Mutations in a minibinder against a Pseudomonadota adhesin

The target is an adhesin from Pseudomonadota, or possibly one domain of it: MKCLTAFCLVVALASCAAHPNRTTKCPPAHFTYVGTERVDGLTYGRFQITHNADQPLQLWVDERRRLNSRTARAEMRRTGEDAWRPYNVILEEITPGAIGLSIGQGEQQVVLFDGDGVFLPGQSSADTEYSIVVRDAAGCEHRSASFIP

The starting minibinder has the sequence: NIELPPGISREGFDAYFERHGQALFRKKLRLFREALRDGTIPAAYTEAVFERRFELFILQFYRKALAQ

A model of the two together, with the target as the first chain:
Amino acid sequence: MKCLTAFCLVVALASCAAHPNRTTKCPPAHFTYVGTERVDGLTYGRFQITHNADQPLQLWVDERRRLNSRTARAEMRRTGEDAWRPYNVILEEITPGAIGLSIGQGEQQVVLFDGDGVFLPGQSSADTEYSIVVRDAAGCEHRSASFIP
Amino acid sequence: NIELPPGISREGFDAYFERHGQALFRKKLRLFREALRDGTIPAAYTEAVFERRFELFILQFYRKALAQ
């Protein structure tokens, strides 16, 4: 009886200490597809970023504001489904993305994303929708609004 | 054949493509065909489109090699 009482008290204290998830440091950032842009013969998706938190959003881009290929990906799903499936990148873009882009509170910026086939001319289809997922410099992932290219 | 940017030699790019691109093309084409079969890329991504994009992809490597 004495040993069981002590263990129950310890377990209760550990349970109380295990719930600080409310202190997440990932302020929301909104990425919205706003069309395409051609750079050096390749078609890129343009994504408008809106950021309304006090801490700036930090992204890695290149001189043309193209997202670093290791920090951004596309996902796909059939229209009406909830689950996202990976889009398989066959031709990995070589975008070093070593320039820091800082997006402050209330700012809007546009970045480019190479979708490796997502933005093909004439490929828009009502049966398939996409999103991109971008990891910022702090390690937070942000999913764009869904779009049909 | 893709159109090359100003300042890029056709002869230089074609030699680079022949030397470095052919084996990689076969590998990437195999992966492309697997992805098409598995439904992880759209059917509108045809082999003709893939071939044009592969050439542009190799051009990016060539431009990086020239910068060194």

All structures and binding changes described here are computational predictions, not measurements.

1. Mutating F to V at position 61, in the binder's second helix, is predicted to destabilize the complex relative to the starting design. Valine removes an aromatic ring, but neither design has a reliable placement on the target, so no particular contact accounts for the loss.

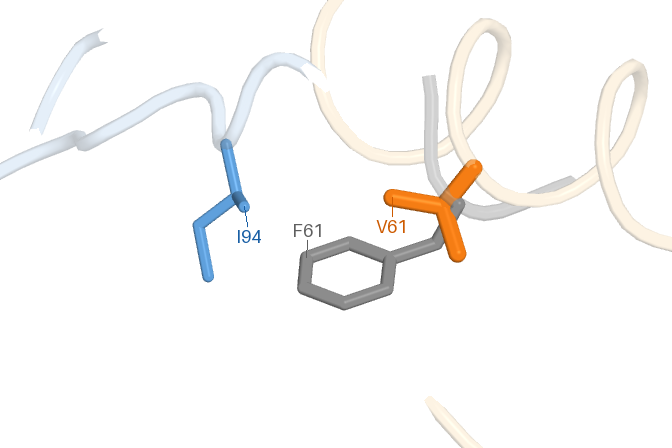
F to V at position 61 near target I94, with the old side chain in gray, the new one in orange and the target in blue. These views use one predicted model apiece and draw its polar contacts as dashes; the text goes by what most predictions agree on, which may be fewer bonds.

2. A variant with K to I at position 28, Y to F at 45, Q to E at 60 and R to V at 63 is predicted to bind worse than the start. It gives up two positive charges and a hydroxyl and adds an acid. Its binding mode is too uncertain to show which change matters.

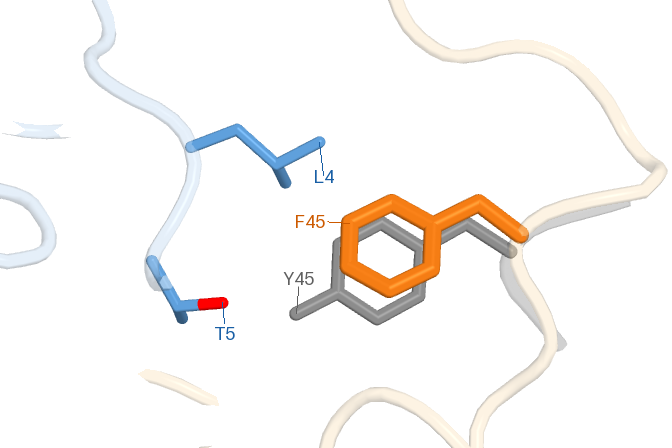
Y to F at position 45 near target L4 and T5, with the old binder overlaid on the new pose.

3. Together, K to F at position 28, Y to L at 45, F to S at 50 and Q to F at 60 are predicted to destabilize the complex. They redistribute aromatic groups across both helices and the connecting loop without producing a well-defined interface.

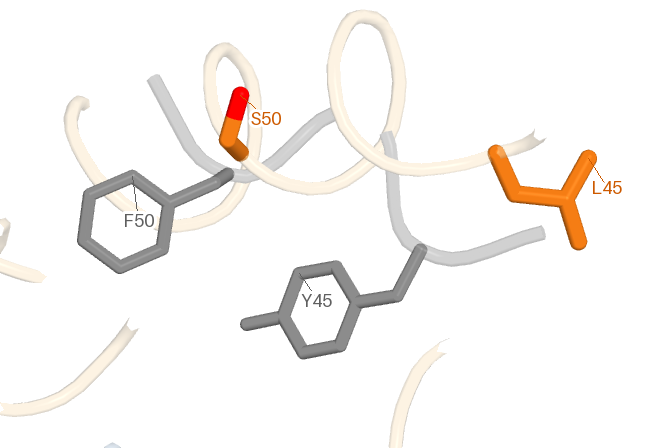
Y to L at position 45 and F to S at 50, with the old binder overlaid on the new pose and no target residue near enough to draw.

4. With K to Y at position 28, A to Q at 35, I to F at 41 and F to Y at 57, the binder is predicted to bind worse. Each new side chain is larger, but there are no dependable contacts from which to explain the result.

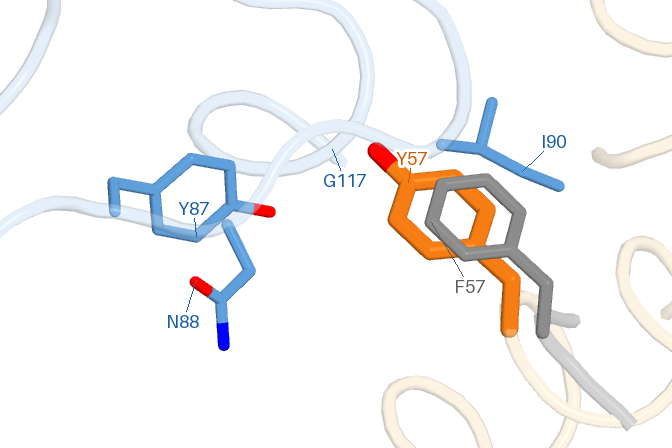
F to Y at position 57 near target Y87, N88, I90 and G117, with the old binder overlaid on the new pose.

5. Combining K to Y at position 28 with the loop mutations T to Y at 40, P to F at 42 and A to T at 44 is predicted to destabilize the complex. The added rings leave the binder's placement unresolved, and the starting design remains the running best.

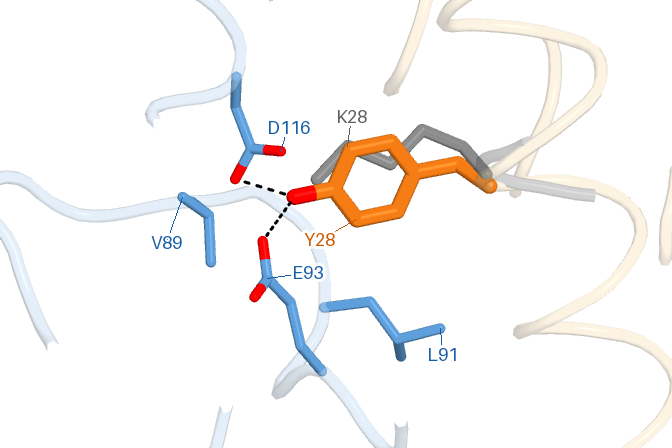
K to Y at position 28 near target V89, L91, E93 and D116, with the old binder overlaid on the new pose.

6. A variant with only L to T at position 56 is predicted to bind worse. Threonine offers less nonpolar surface and suits a helix less well than leucine. Either property could contribute, although the geometry is too uncertain to tell.

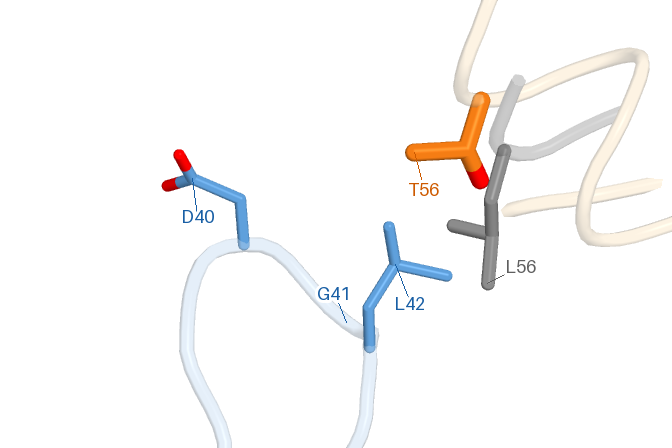
L to T at position 56 near target D40, G41 and L42.

7. Changing L to E at position 31, in the first helix, is predicted to stabilize the complex greatly, and this variant becomes the running best. The binder now adopts a well-defined pose, with its E31 resting against target I90. That contact alone hardly explains so large a gain. One possibility is that replacing a hydrophobic side chain with a charged one disfavors competing orientations.

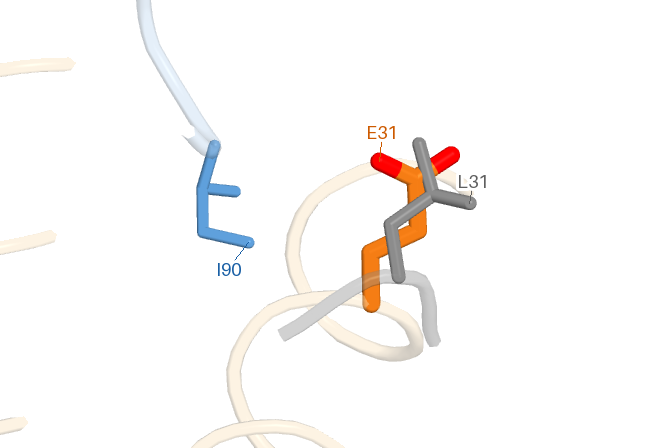
L to E at position 31 beside target I90.

8. Adding I to K at position 41, R to I at 52, R to M at 53 and F to V at 57 is predicted to destabilize the complex severely. In the running best, binder R53 forms salt bridges with target D114 and D116, binder I41 lies against target Y87, and binder F57 covers target L91 and E92. The variant has no reliable pose. Methionine cannot pair with the aspartates, a plausible cause that is not separated from the other mutations.

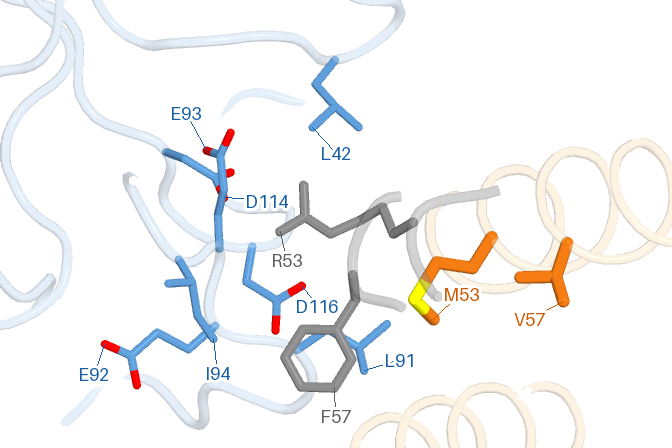
R to M at position 53 and F to V at 57 near target L91, E92, D114 and D116, with the variant overlaid on the earlier pose.

9. The set R to E at position 10, R to A at 30, V to E at 49 and F to K at 57 leaves predicted binding about the same and is not kept. Binder positions 10 and 30 make no lasting target contact, and E49 meets target L120 as valine does. Binder K57 stays against target L91, hydrogen-bonds to its backbone and forms a salt bridge with target D114. These new bonds may be offset by lost contacts, including the hydrogen bond from binder T40 to target N88.

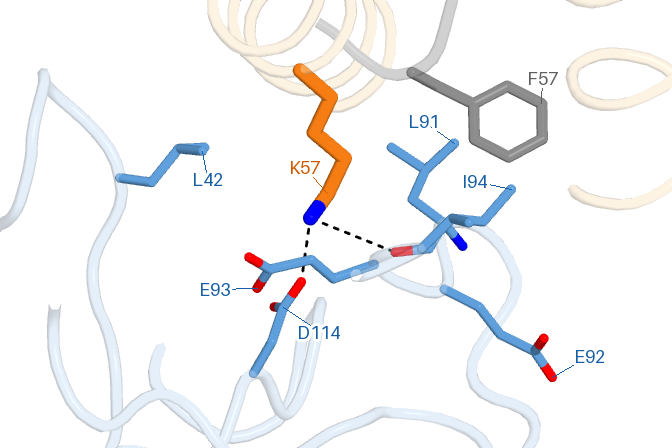
F to K at position 57 among target L42, L91, E92, I94 and D114.

10. Enlarging F to W at position 50, in the second helix, is predicted to destabilize the complex. Phenylalanine sits against target L91, whereas tryptophan only grazes target I90 and L91. Binder K28 also loses its packing with target L91, and binder F61 with target I94, suggesting that the larger ring disturbs how both helices are seated.

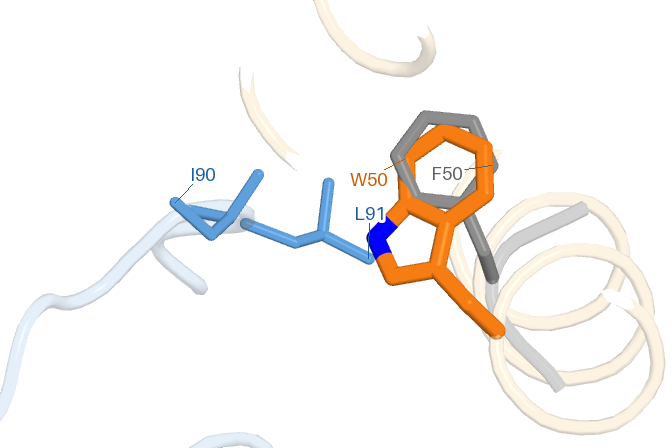
F to W at position 50 beside target I90 and L91.

11. On its own, F to H at position 57 is predicted to leave stability essentially unchanged, so the running best stands. Histidine retains the contact with target L91, exchanges target E92 for L42 and I94, and hydrogen-bonds to target D114. This partly polar site appears to accept a polar ring about as readily as a nonpolar one.

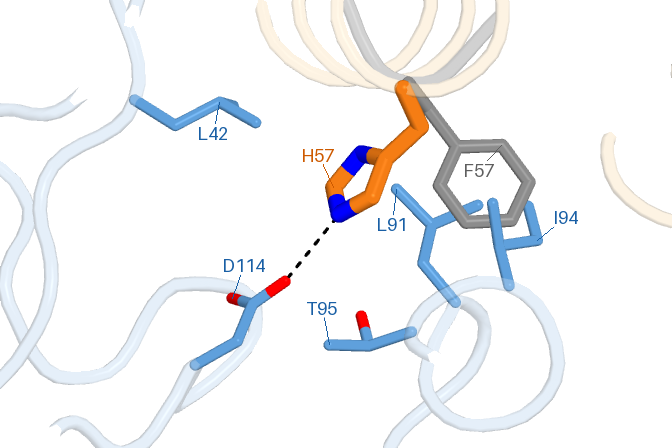
F to H at position 57 near target L42, L91, I94 and D114, with the old binder overlaid on the new pose.

12. A variant carrying K to A at position 27, F to Y at 32, I to V at 41 and F to L at 61 is predicted to bind about as well as the running best and is set aside. Binder Y32 engages target I90 more fully, L61 preserves the contact with target I94, and position 27 stays clear of the target. The shorter V41 loses its packing against target Y87, so gains and losses may cancel.

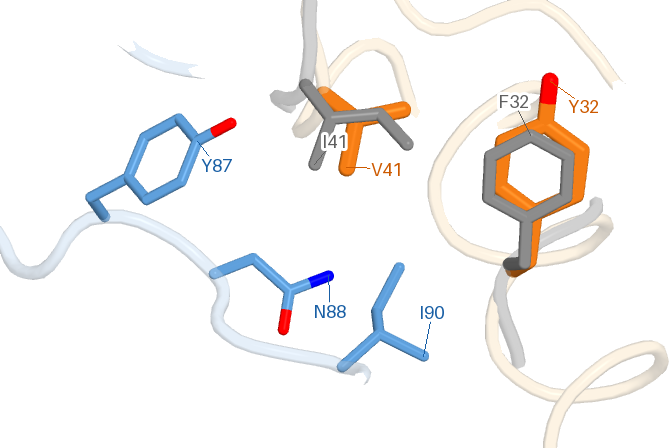
I to V at position 41 and F to Y at 32 near target Y87, N88 and I90.

13. With P to L at position 42, Y to N at 45, R to I at 53 and F to W at 61, the binder is predicted to bind far worse. Before mutation, its P42 nestles against target Y87, G117 and Q123, while its Y45 hydrogen-bonds to target D116 and lies along G117 and L120. Afterward, no clear pose remains. Removing both Y45 and R53 from the binder deprives target D116 of its partners, which probably contributes.

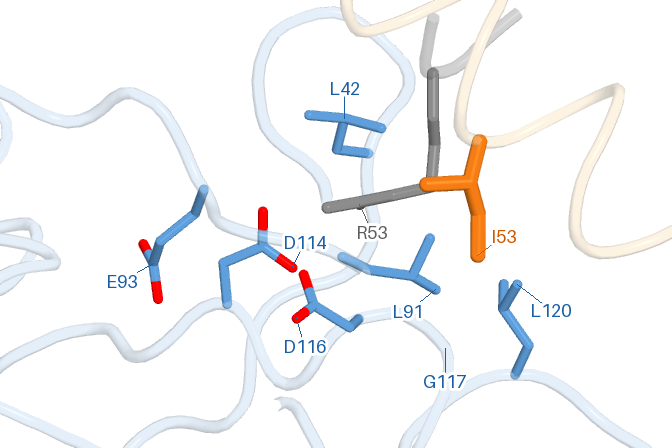
R to I at position 53 near target L42, D114, D116 and L120.

14. Introducing S to T at position 9, F to W at 32, F to H at 57 and F to R at 61 is predicted to stabilize the complex, and all four pass into the running best. Binder W32 presses against target I90, which phenylalanine only brushes. Binder H57 contacts target L91, E92 and I94 and hydrogen-bonds to the E92 backbone. Binder R61 touches target I94 only lightly, and T9 makes no persistent contact. Since H57 alone is neutral, the gain seems to need the other mutations, perhaps the broader ring at 32.

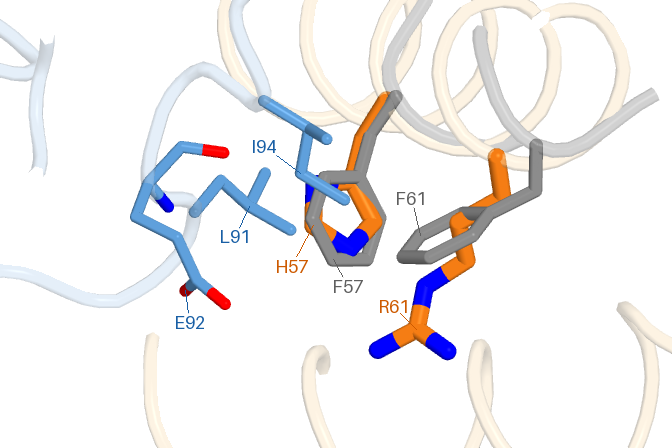
F to H at position 57 and F to R at 61 near target L91, E92 and I94.

15. The mutations A to M at position 44, R to K at 52, R to H at 53 and Q to K at 60 are predicted to destabilize the complex strongly. Binder H53 hydrogen-bonds to target D116, but the salt bridges to D114 and D116 disappear and the binder shifts. Binder K60 trades a backbone hydrogen bond at target I94 for contacts that include a salt bridge with target E93, and binder M44 engages target Q123. These additions apparently cannot compensate for losing the reach and charge of arginine.

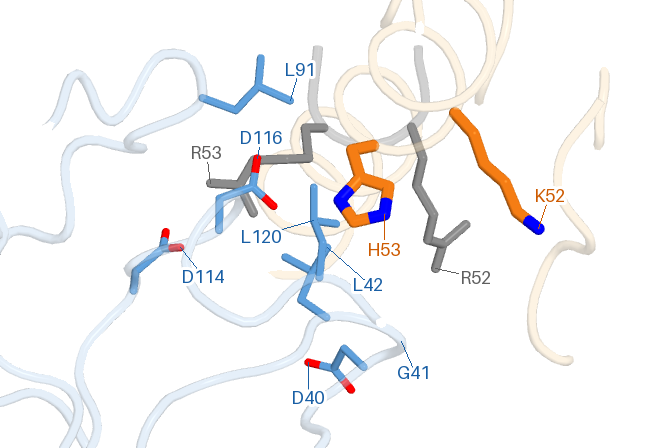
R to H at position 53 and R to K at 52 near target D40, L42, D114 and D116.

16. A variant with E to R at position 31, R to F at 53, F to W at 54 and R to H at 61 is predicted to bind much worse. It no longer settles into a defined pose. It reverses the charge introduced in variant 7, removes the arginine paired with target D114 and D116, and enlarges binder F54, which lies against target L91. Any of these could be responsible.

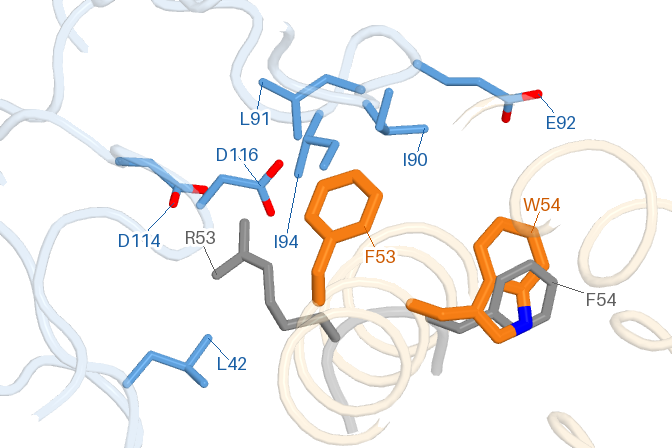
R to F at position 53 and F to W at 54 near target I90, L91, D114 and D116.

17. Exchanging K to R at position 64 has no clear effect on predicted stability and is not retained. The lysine sits near the like-charged target R70, while arginine lies against target I94. The added contact, near the binder's C-terminus, seems to be worth little.

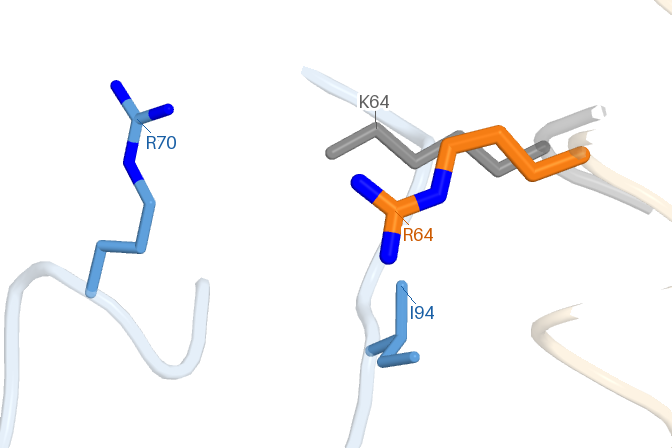
K to R at position 64 near target R70 and I94.

18. Reducing F to L at position 50 is predicted to destabilize the complex. Leucine only skims target I90 and L91, and packing is lost between binder K28 and target I90, binder P42 and target G117, and binder Q60 and target I94. Taken with variant 10, this suggests that the site needs the shape of phenylalanine, beyond hydrophobicity alone.

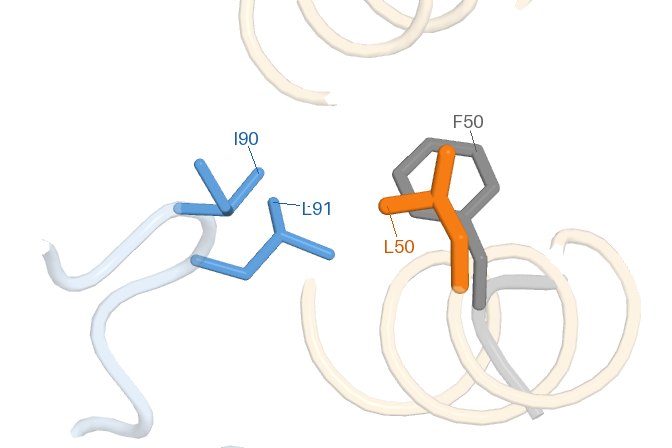
F to L at position 50 beside target I90 and L91.

19. With L to R at position 36, I to V at 41, R to E at 52 and I to M at 58, the binder is predicted to bind better and becomes the running best. The contacts do not explain the gain. Binder R36, E52 and M58 make no lasting target contact, and V41 meets target Y87 and I90 more lightly than isoleucine. Hydrogen bonds from binder T40 to target N88 and from binder R53 to the target L91 backbone are also lost.

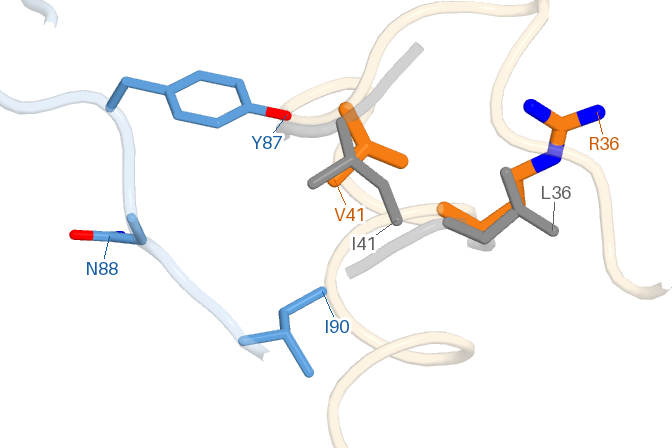
I to V at position 41 and L to R at 36, shown with target Y87, N88 and I90.

Variant 19 is the best design overall. It accumulates the mutations of variants 7, 14 and 19, has a confidently modelled interface, and is predicted to bind far better than the start.

Its sequence is: NIELPPGITREGFDAYFERHGQALFRKKLREWREARRDGTVPAAYTEAVFEERFELHMLQRYRKALAQ

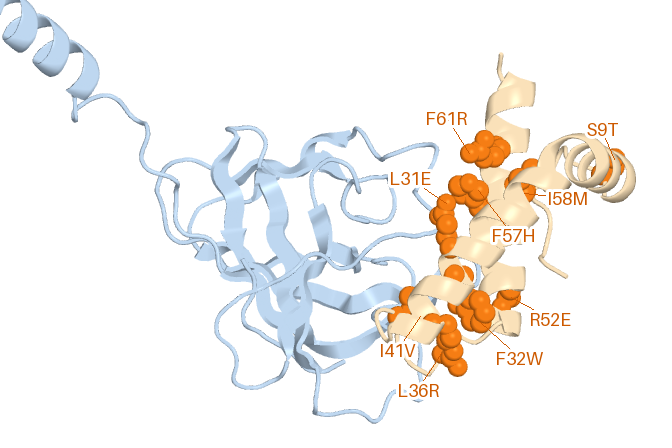
The final complex, with the target in pale blue, the binder in pale orange and side chains that differ from the start as orange spheres.

The predictions favor a binder that pairs with the target's acidic D114 and D116 while covering the hydrophobic loop residues I90, L91 and I94. Binder R53 supplies the salt bridges, and binder Y45 adds a hydrogen bond to target D116. Every variant that replaces R53 is predicted to bind far worse, although each carries other mutations too.

Along the hydrophobic loop, binder K28 and W32 cover target I90, and binder F50 and F54 cover target L91. Phenylalanine is preferred at 50 over both tryptophan and leucine. Binder H57 and Q60 combine packing with hydrogen bonds to the backbone of target E92 and I94, respectively. Nonpolar side chains complete the interface: binder P42 against target Y87, binder A44 and V49 against target L120, and binder L56 against target L42.

Glutamate at binder position 31 is the only single mutation with a predicted gain, despite its limited contact, whereas positions 57, 61 and 64 tolerate more than one side chain. The predictions favor keeping E31 and avoiding both a resized F50 and the loss of R53, even in exchange for new contacts elsewhere.